# Shaping a minibinder for the RuBisCO chaperone RbcX

How can a small protein hold on to a long helical surface that mixes greasy side chains with charged and polar ones? Burying the first kind is favorable, but burying the second is costly unless they find partners. This is the problem that cyanobacterial RbcX poses for a 92-residue minibinder.

Target: MDLKQITKDTSKTLISYLTYQALRVVMAQLDETEPKRAYWLRQFSGLHSIQDSETYLQALFREEQRLAFRILTVREHIAEQIADYLPELLRTGIKQSNLQQRTQQLERMTQLDPTTPSSHPEQESSSDPEA

Starting binder: DEDFDEEEWEELDDEFDGAGLALQKKAVKNFRKIKKFYKELAKESKDDDDDGEEIEKMVKIIEKIIKAIEKESKKMKMKEKLKKKKKKKKKQ

Predicted structure:
Amino acid sequence: MDLKQITKDTSKTLISYLTYQALRVVMAQLDETEPKRAYWLRQFSGLHSIQDSETYLQALFREEQRLAFRILTVREHIAEQIADYLPELLRTGIKQSNLQQRTQQLERMTQLDPTTPSSHPEQESSSDPEA
Amino acid sequence: DEDFDEEEWEELDDEFDGAGLALQKKAVKNFRKIKKFYKELAKESKDDDDDGEEIEKMVKIIEKIIKAIEKESKKMKMKEKLKKKKKKKKKQ
């Protein structure tokens, strides 16, 4: 038995399961307020497998960025409600996955404007006074 | 007026329920494997030191996780039963 591989697979599966639960929470909300978006999200879930939540969320970010951010928030909230039952490794894994998703989206937005840092990136900030 | 195909809506919803159940079953199966590993490790740590206590604590945490996930699985099975009853009454 390879404990490292089983633990890694289990963490990935649990993150996907919590993502599924977050999607159900959001779908129930949309059923009441925006049924066209609720229907669309079900169609989207038929086209993109929740079994791999990272790939699912990357696709969702491309088409419905605000909804994707909402899913991350709800997933984190669900994880906090059951934190007493989660080993520290799995709690850290969920937080790192959320951070990675947010960072990847920011990098994609920055990569869409890569010519901007041809001289100096935003880090220099001294060249941007409030004019 | 929404132009939803209600039959498609139900089919998509049932498929998504199935995907959720698959994730639950896989998670429980994997946690049972991890629990088995720690139980075997506890047998080898009969020497009555702090390692034995830490291993036993981990087994109890894993048991709580399995119970929480299985509680949700029971909830989904009840939802499926209610759907079957509703479908059966419609057929009358």
């Amino acid at each position: 038995m390879d404990l490292k591989q089983i633990t890694k697979d289990t963490s990935k599966t649990l993150i996907s399961y919590l993502t599924y639960q977050a999607l159900r929470v959001v779908m129930a909300q949309l059923d009441e307020t925006e049924p066209k978006r609720a229907y669309w999200l079900r169609q989207f879930s038929g086209l993109h497998s929740i079994q791999d939540s990272e790939t699912y969320l990357q696709a969702l970010f491309r088409e419905e960025q605000r909804l994707a951010f909402r899913i991350l928030t709800v997933r984190e909230h669900i994880a906090e409600q059951i934190a007493d039952y989660l080993p520290e490794l799995l709690r850290t894994g969920i937080k790192q996955s959320n951070l990675q998703q947010r960072t990847q989206q920011l990098e994609r937005m920055t990569q869409l404007d890569p010519t901007t840092p041809s001289s100096h990136p935003e880090q220099e900030s001294s060249s941007d006074p409030e004019a | 007026d929404e132009d939803f195909d209600e039959e498609e809506w139900e089919e998509l919803d049932d498929e998504f329920d199935g995907a959720g159940l698959a994730l639950q079953k896989k998670a429980v199966k994997n946690f049972r494997k991890i629990k088995k590993f720690y139980k075997e490790l506890a047998k080898e740590s009969k020497d009555d030191d702090d390692d034995g206590e830490e291993i036993e604590k981990m087994v109890k945490i894993i048991e709580k996780i399995i119970k929480a996930i299985e509680k949700e699985s029971k909830k989904m099975k009840m939802k499926e039963k209610l759907k079957k009853k509703k479908k059966k009454k419609k057929k009358q």

All structures and binding outcomes here are computed, and none has been measured. Each mutant is made from the best design so far and compared with it, and its edits carry forward only if predicted binding improves.

## E2K, F16E, A19W, E72Q

Quick check: is this mutant a gain, a loss or a wash?

Result: A large predicted loss. Binder Phe16, in helix 1, originally nestles among target Tyr20, Leu23, Arg24, Met27, Ser45 and Ile50. Burying a carboxylate there is plausibly costly, and tryptophan may crowd position 19, whose backbone hydrogen-bonds to target Gln51. The mutant yields no reliable bound structure, so neither idea can be checked.

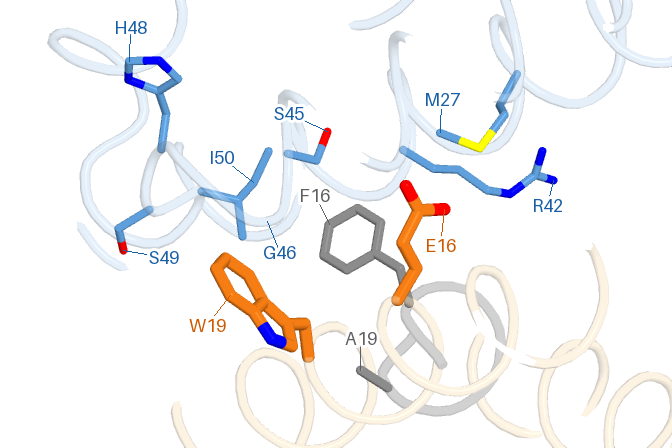
F16E and A19W near target Met27, Ser45 and Ile50, with old side chains gray, new ones orange and target residues blue. Throughout, dashed lines are the polar contacts of just the one model drawn; the description keeps to bonds found in a majority of the models.

## F4I, L23Y, A27M

True or false: this mutant is predicted to bind less tightly than the best design so far?

Result: False; predicted binding is roughly equal. In helix 1, the binder's new Tyr23 hydrogen-bonds to target Ser16, and its Met27 reaches target Tyr17. However, the binder shifts, its Asp13 loses the salt bridge to target Arg24, and its loop residue Ile4 retains only target Tyr39. Gains and losses may cancel.

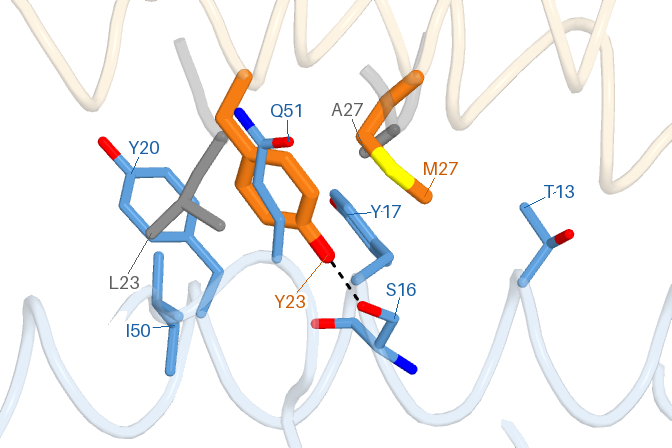
L23Y and A27M near target Ser16, Tyr17 and Tyr20, with the old binder laid onto the new pose.

## F16M, Q24I, E72D

Would this mutant be preferred for engaging the target?

Result: No, the best design so far is predicted to bind better. Binder Met16 gives up the ring's contacts with target Tyr20, Arg24 and Ile50. In helix 2, binder Asp72 gains a salt bridge to Arg24 while binder Asp17 loses one, so the new charge pair may merely replace an old one.

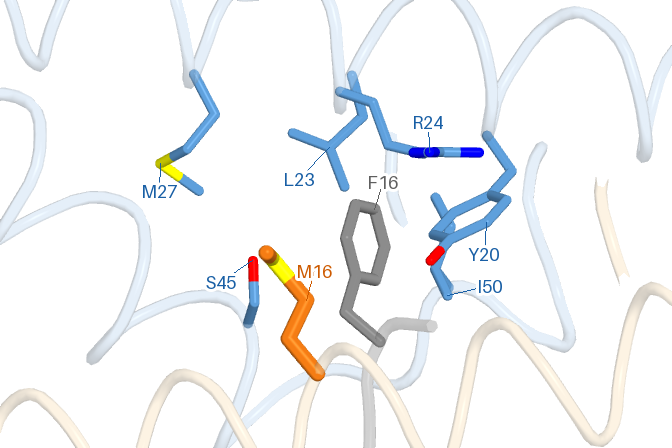
F16M among target Tyr20, Leu23, Arg24, Met27 and Ile50.

## F16I, I61G, A68H

What binding outcome is expected from this mutant?

Result: Predicted binding improves, so these edits carry forward. Binder Ile16 keeps target Tyr20, Met27 and Ser45, trading its other neighbors for Arg42. In helix 2, Gly61 gives up target Pro87, while His68 reaches target Ile82, which alanine did not. A branched hydrocarbon at 16 and a longer reach at 68 may both help, but their effects cannot be separated.

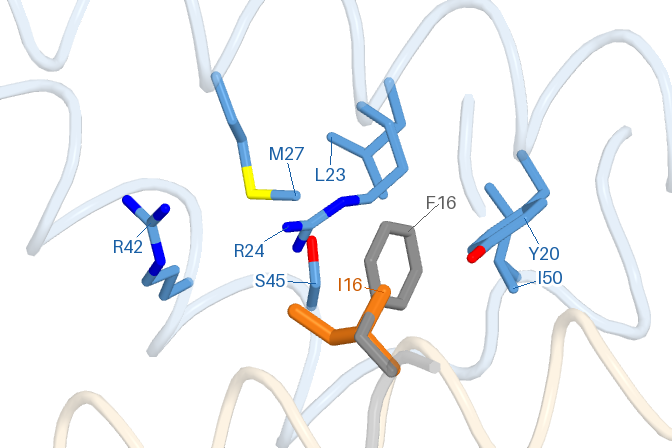
F16I among target Tyr20, Met27, Arg42 and Ser45.

## W9M, G20Y, Q24L, F37S

Is this mutant predicted to bind more weakly or more strongly?

Result: Much more weakly, by prediction. All four edits lie in helix 1. Binder Met9 preserves contact with target Tyr39 and Arg42, but Ser37 only grazes target Leu3. Binder Tyr20 adds bulk against target Tyr20 and Arg24, and may wedge the helices apart: binder Ile16 loses target Met27, and binder Asp17 loses its hydrogen bond.

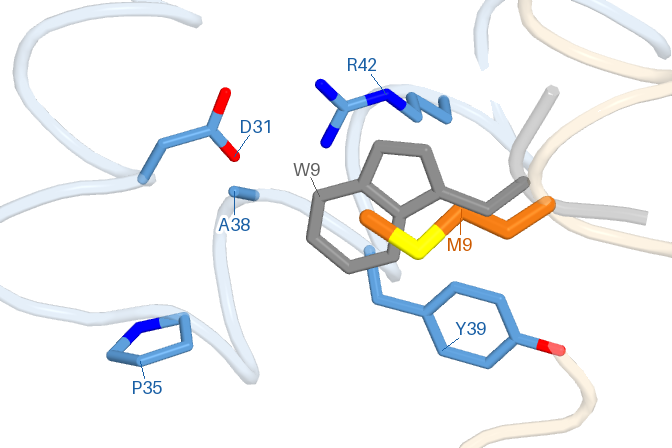
W9M beside target Tyr39 and Arg42.

## F4S, Y38N, G61D, K83R

For binding, keep or toss?

Result: Toss; predicted binding worsens sharply. Binder Ser4 abandons target Pro35, Lys36 and Tyr39, and Asn38 largely withdraws from target Leu3. Both replace aromatic rings with small polar groups, probably uncovering greasy surface. Binder position 83 also trades a salt bridge with target Asp31 for a potentially repulsive approach to Arg24.

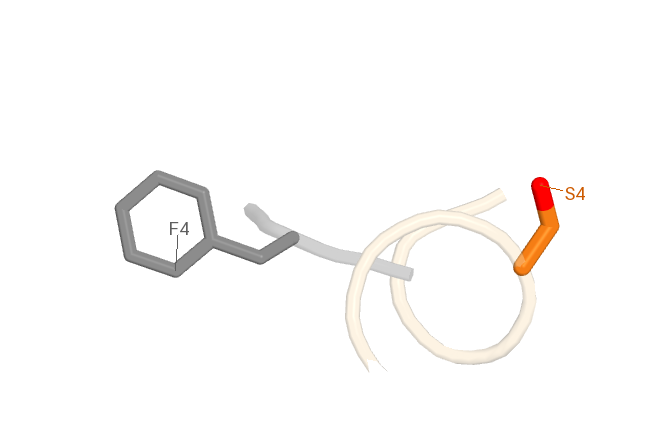
F4S, with the old binder laid onto the new pose and no target residue near enough to draw.

## F4Y, D5E, F31L, Y38N

Gain, loss or wash?

Result: A predicted loss. Binder Phe31, in helix 1, spans target Thr10, Leu14 and Leu90, whereas the smaller leucine reaches only Thr10. Binder Tyr4 finds no lasting partner, and Asn38 again retreats from target Leu3. Thinner hydrophobic contact at several places is the likely cause.

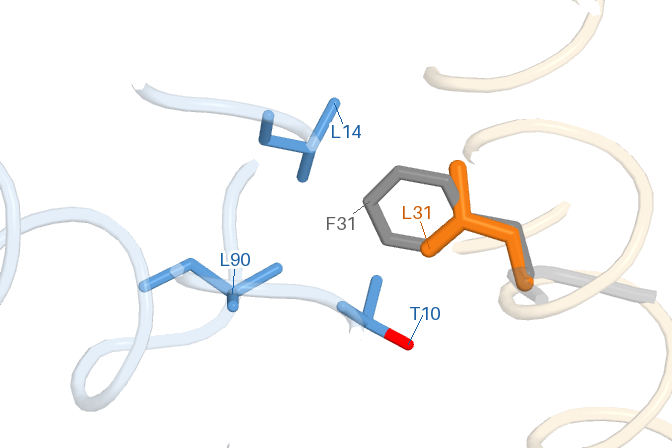
F31L near target Thr10, Leu14 and Leu90.

## F4M, E8M, K83A

True or false: this mutant is expected to bind less tightly than the best design so far?

Result: False; computed binding is about equal. Binder Met4 covers the same target residues as phenylalanine, and Met8 replaces a hydrogen bond to target Tyr39 with nonpolar contact. Binder Ala83 drops the salt bridge to target Asp31, suggesting that this pair is dispensable or its loss is offset.

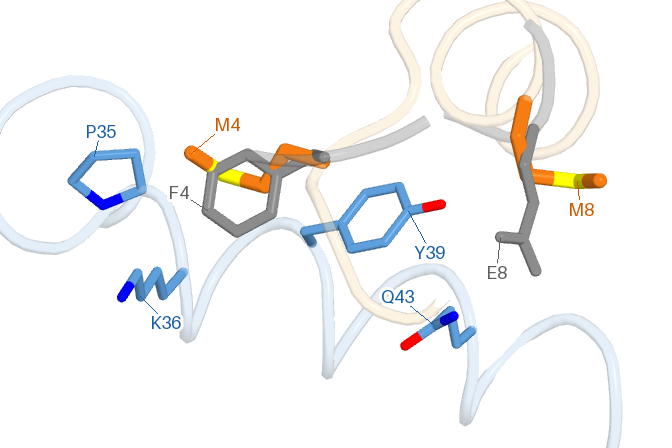
F4M and E8M beside target Pro35, Lys36 and Tyr39.

## F4I, W9V, I16L, M76N

Would this mutant be preferred over the best design so far?

Result: No; neither is predicted to bind better. Binder Leu16 regains target Leu23, Arg24 and Ile50, and Val9 still meets target Tyr39 and Arg42. In helix 2, Asn76 lets go of target Tyr20, Gln21 and Arg24. Leucine looks like a workable alternative at 16, though the accompanying edits could mask a difference.

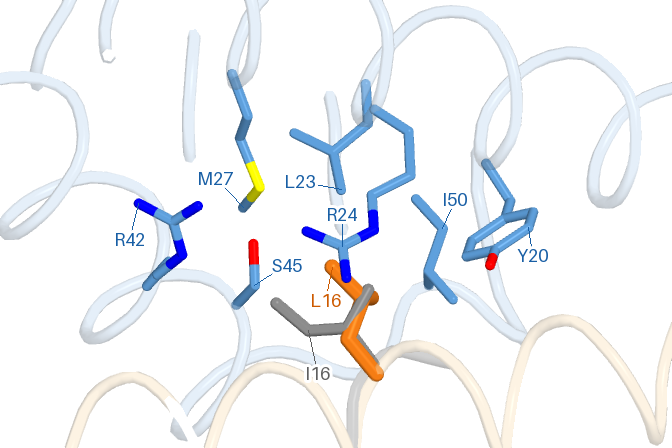
I16L among target Tyr20, Leu23, Met27 and Ile50.

## F4I, I34L, I65M, K87R

How is this mutant expected to compare?

Result: Binding is predicted to improve, and these edits carry forward. In helix 2, binder Met65 keeps target Tyr85 and Leu86 and adds Leu14 and Ile82, a hydrophobic cluster suited to its long, flexible side chain. Binder Leu34 retains target Ile6 and Thr10, Ile4 retains Pro35 and Tyr39, and Arg87 has no regular partner. Methionine's reach is an appealing explanation, but no mutant isolates it.

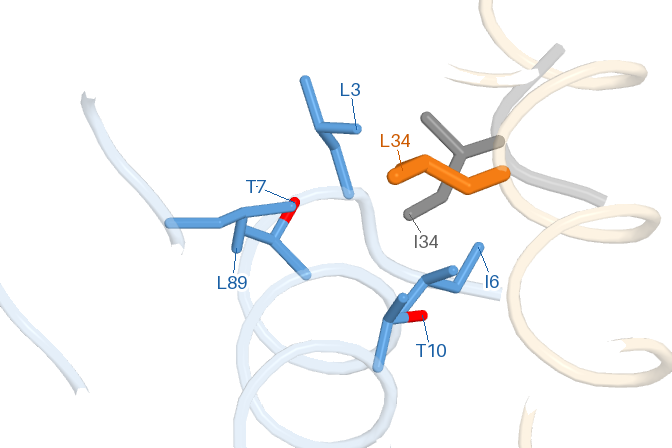
I34L beside target Ile6 and Thr10.

## N30R, L41M, I62T

Is the predicted binding weaker, or stronger?

Result: Probably neither; the predictions are roughly equal. In helix 1, binder Arg30 lies along target Asp9, Thr10 and Thr13 but forfeits asparagine's hydrogen bonds. Binder Met41 gains target Leu3 while Thr62 loses target Leu86, which may amount to an even exchange of nonpolar contact.

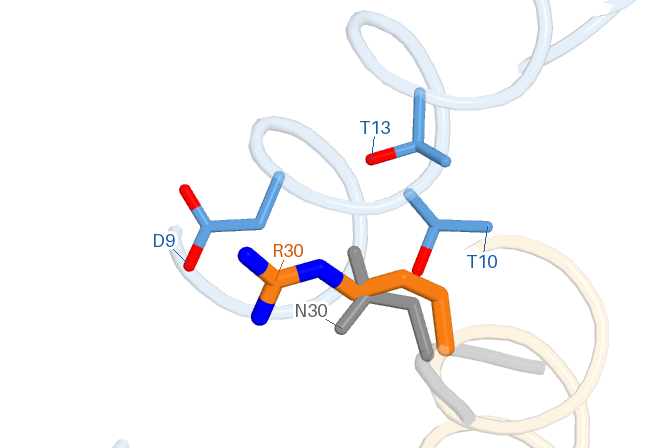
N30R beside target Asp9, Thr10 and Thr13.

## D5N, E8D, D17E, H68F

Keep or toss these edits?

Result: Either; predicted binding is unaffected, so the best design so far stays. Binder Asp8 preserves the hydrogen bond to target Tyr39, and Phe68 holds target Ile82 but not Tyr85. Binder Glu17 loses its bonds to target Tyr20 and Arg24, and Asn5 its backbone bond to Tyr39. These polar links may be worth little because water competes for them.

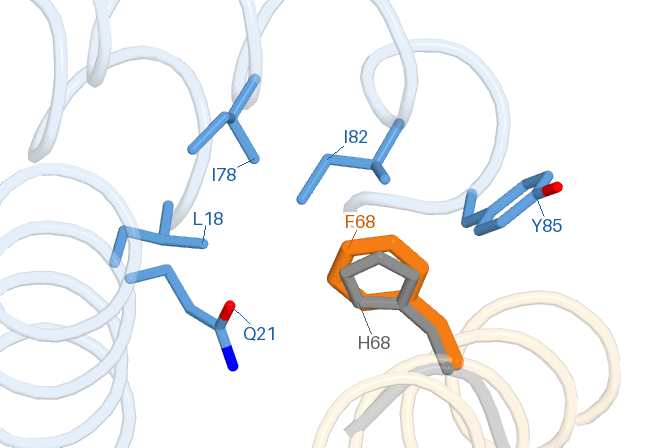
H68F near target Ile82 and Tyr85.

## N30R, F37A, M76N

Is this mutant a gain, a loss or a wash?

Result: A predicted wash. Binder Arg30 now forms a salt bridge with target Asp9, and Asn76 hydrogen-bonds to target Arg24 where methionine simply rested against it. Binder Ala37 exchanges target Leu3 for Met1. The new polar pairs bring no net benefit, perhaps only making up for lost nonpolar contact.

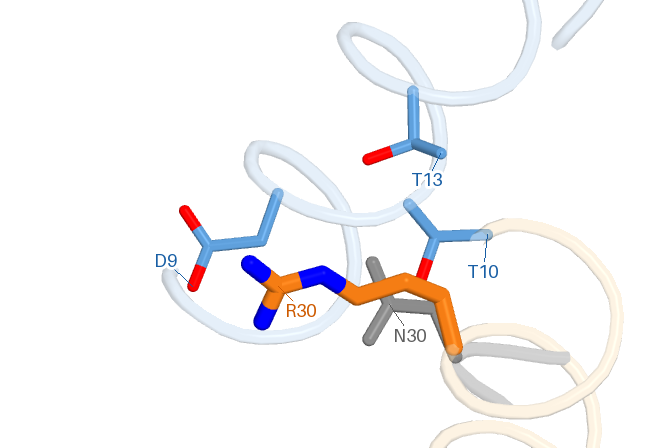
N30R alongside target Asp9, Thr10 and Thr13.

## I4M, L12F, K33E, E72D

True or false: this mutant is predicted to bind less tightly than the best design so far?

Result: True, according to the prediction. Binder Met4 and Phe12 keep their predecessors' partners, Glu33 stays peripheral, and Asp72 gains hydrogen bonds to target Tyr17 and Gln21. These contacts do not explain the decline. Elsewhere, binder Asp5 and Glu8 loosen their hold on target Tyr39, and binder Leu23 loses Tyr17.

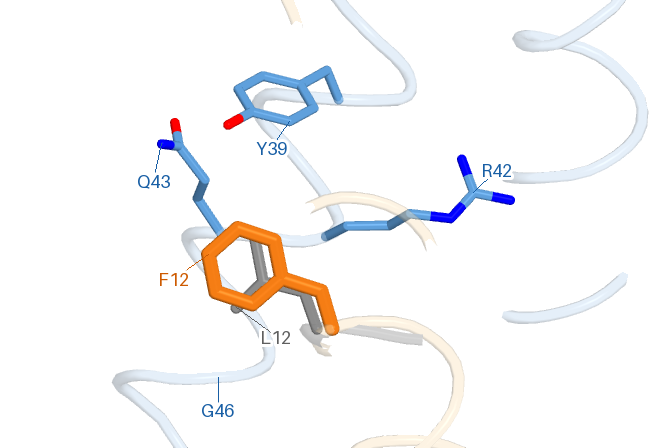
L12F beside target Arg42 and Gln43.

## D3Q, D13E, L34N, E72R

Would this mutant be the better choice for engaging the target?

Result: No, computed binding favors the best design so far. Binder Gln3 loses the salt bridge to target Lys36, and Asn34 loses target Thr10 while setting a polar amide against Ile6. Binder Glu13 keeps its salt bridges and Arg72 gains target Gln21 and Ile78, yet binder Ile16 slips off target Tyr20 and Met27. The losses apparently outweigh the additions.

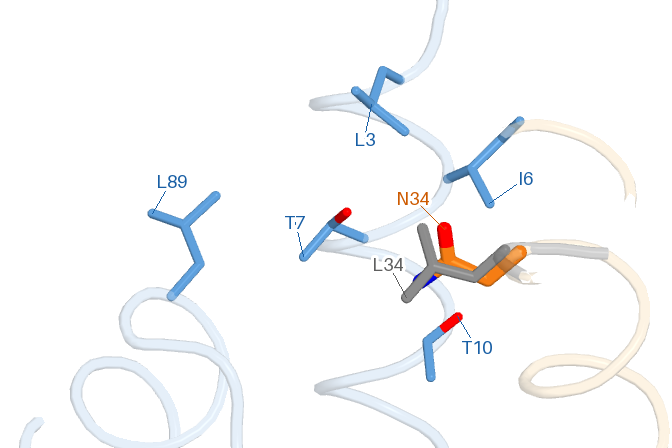
L34N near target Ile6 and Thr10.

## I4V, N30A, F37Y, I62F

What is the expected binding outcome here?

Result: Likely comparable to the best design so far. Binder Ala30 still touches target Thr10 without asparagine's hydrogen bonds, suggesting that they are not essential. The other edits redistribute nonpolar contact: Val4 loses target Pro35, Tyr37 adds target Met1, and Phe62 trades target Leu86 for Pro87.

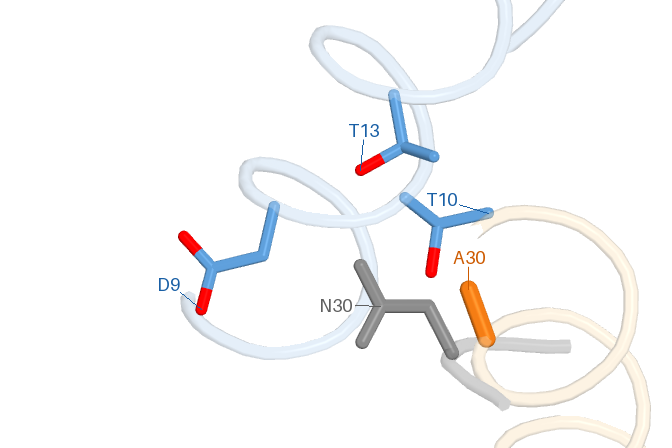
N30A near target Asp9, Thr10 and Thr13.

## D13Y, M65Y, H68Y, M76D

Is this mutant expected to bind more weakly or more strongly?

Result: Far more weakly, the prediction says. Binder Asp13, in helix 1, pairs with both target Arg24 and Arg42, which neutral tyrosine cannot do. Binder Asp76 supplies a replacement bridge to Arg24 alone. Binder Tyr65 keeps methionine's partners, but Tyr68 loses target Ile82 and Tyr85. Lost charge pairing and crowding between the neighboring tyrosines could both contribute.

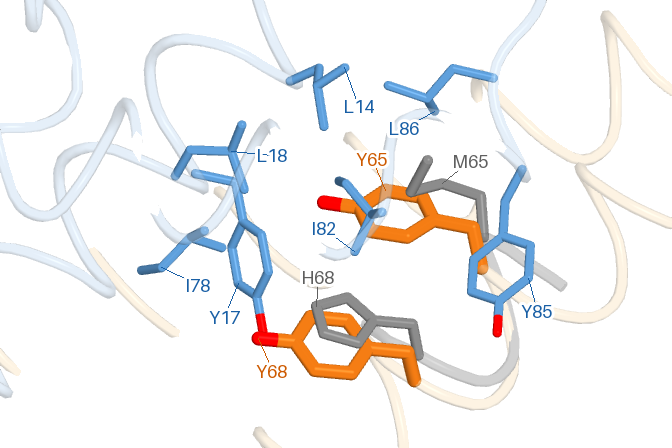
M65Y and H68Y near target Leu14, Ile82, Tyr85 and Leu86.

## W9Y, E15L, F37T

Binding-wise, keep or toss?

Result: Either; predicted binding is unchanged, so nothing carries forward. Binder Tyr9 stays against target Tyr39 and Arg42, and its hydrogen bonds to Asp31 and Arg42 may compensate for the smaller ring. Binder Leu15 settles against target Gly46, and Thr37 contacts target Leu3 and Ile6.

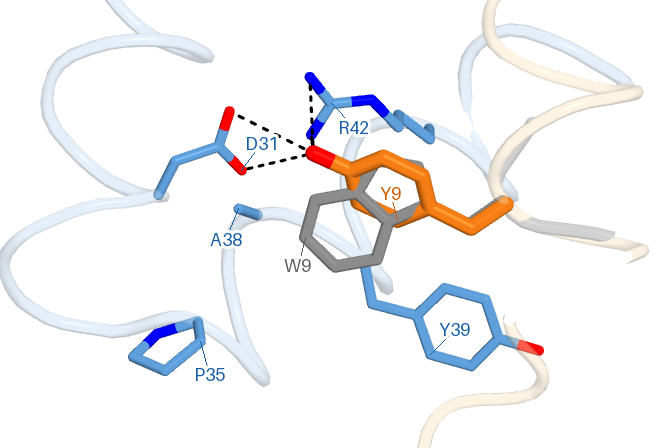
W9Y near target Asp31, Tyr39 and Arg42.

## D3A, D5S, F31Q

Quick check: gain, loss or wash?

Result: A predicted loss. Binder Gln31 keeps target Thr10 but loses Leu14 and Leu86, much as leucine fell short at this position. In the binder's loop, Ala3 and Ser5 give up their bonds to target Lys36 and Tyr39. Losing the ring probably matters, though the loop edits may share the blame.

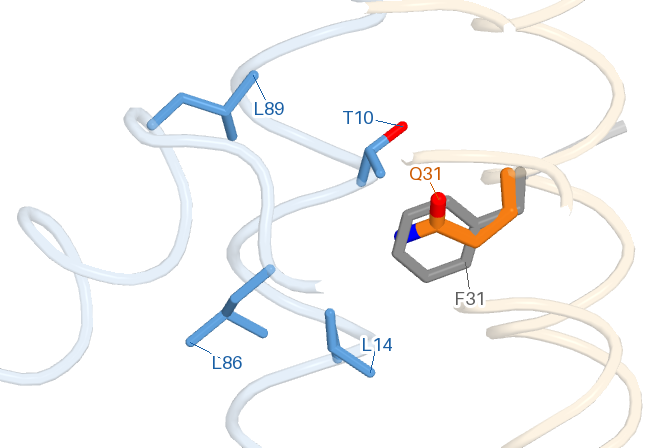
F31Q near target Thr10, Leu14 and Leu86.

## The final design

The best design overall carries F4I, F16I, I34L, I61G, I65M, A68H and K87R. Its interface is modelled with confidence, and it is predicted to bind far better than the starting binder.

Final binder: DEDIDEEEWEELDDEIDGAGLALQKKAVKNFRKLKKFYKELAKESKDDDDDGEEIEKMVKGIEKMIKHIEKESKKMKMKEKLKKKKRKKKKQ

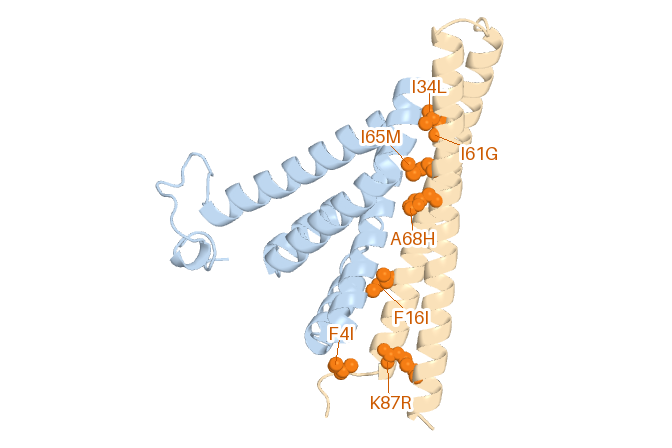
The final complex, with the target pale blue, the binder pale orange and side chains that differ from the start as orange spheres.

## What does this target want from a binder?

The predictions favor hydrophobic contact along both binder helices, although every mutant combines edits, so each preference is an inference. Binder position 16 suits isoleucine or leucine against target Tyr20 and Met27. Phenylalanine at 31 and methionine at 65 cover target Leu14 and Leu86, with a ring at 68 reaching Ile82. Leucine at 34 and tyrosine at 38 cover target Ile6 and Leu3, and a nonpolar side chain at 4 meets Tyr39.

They also favor acids at binder position 13, between target Arg24 and Arg42, and at 3, beside Lys36. Binder positions 9, 30 and 37 accept varied side chains, and new polar bonds do not reliably improve predicted binding.

Avoid charge at binder position 16, bulk at 20, smaller side chains at 31, and small polar ones at 4, 34 and 38. Be cautious about replacing binder Glu72 too, since every mutant that does so is predicted to bind worse, for reasons its own contacts leave unclear.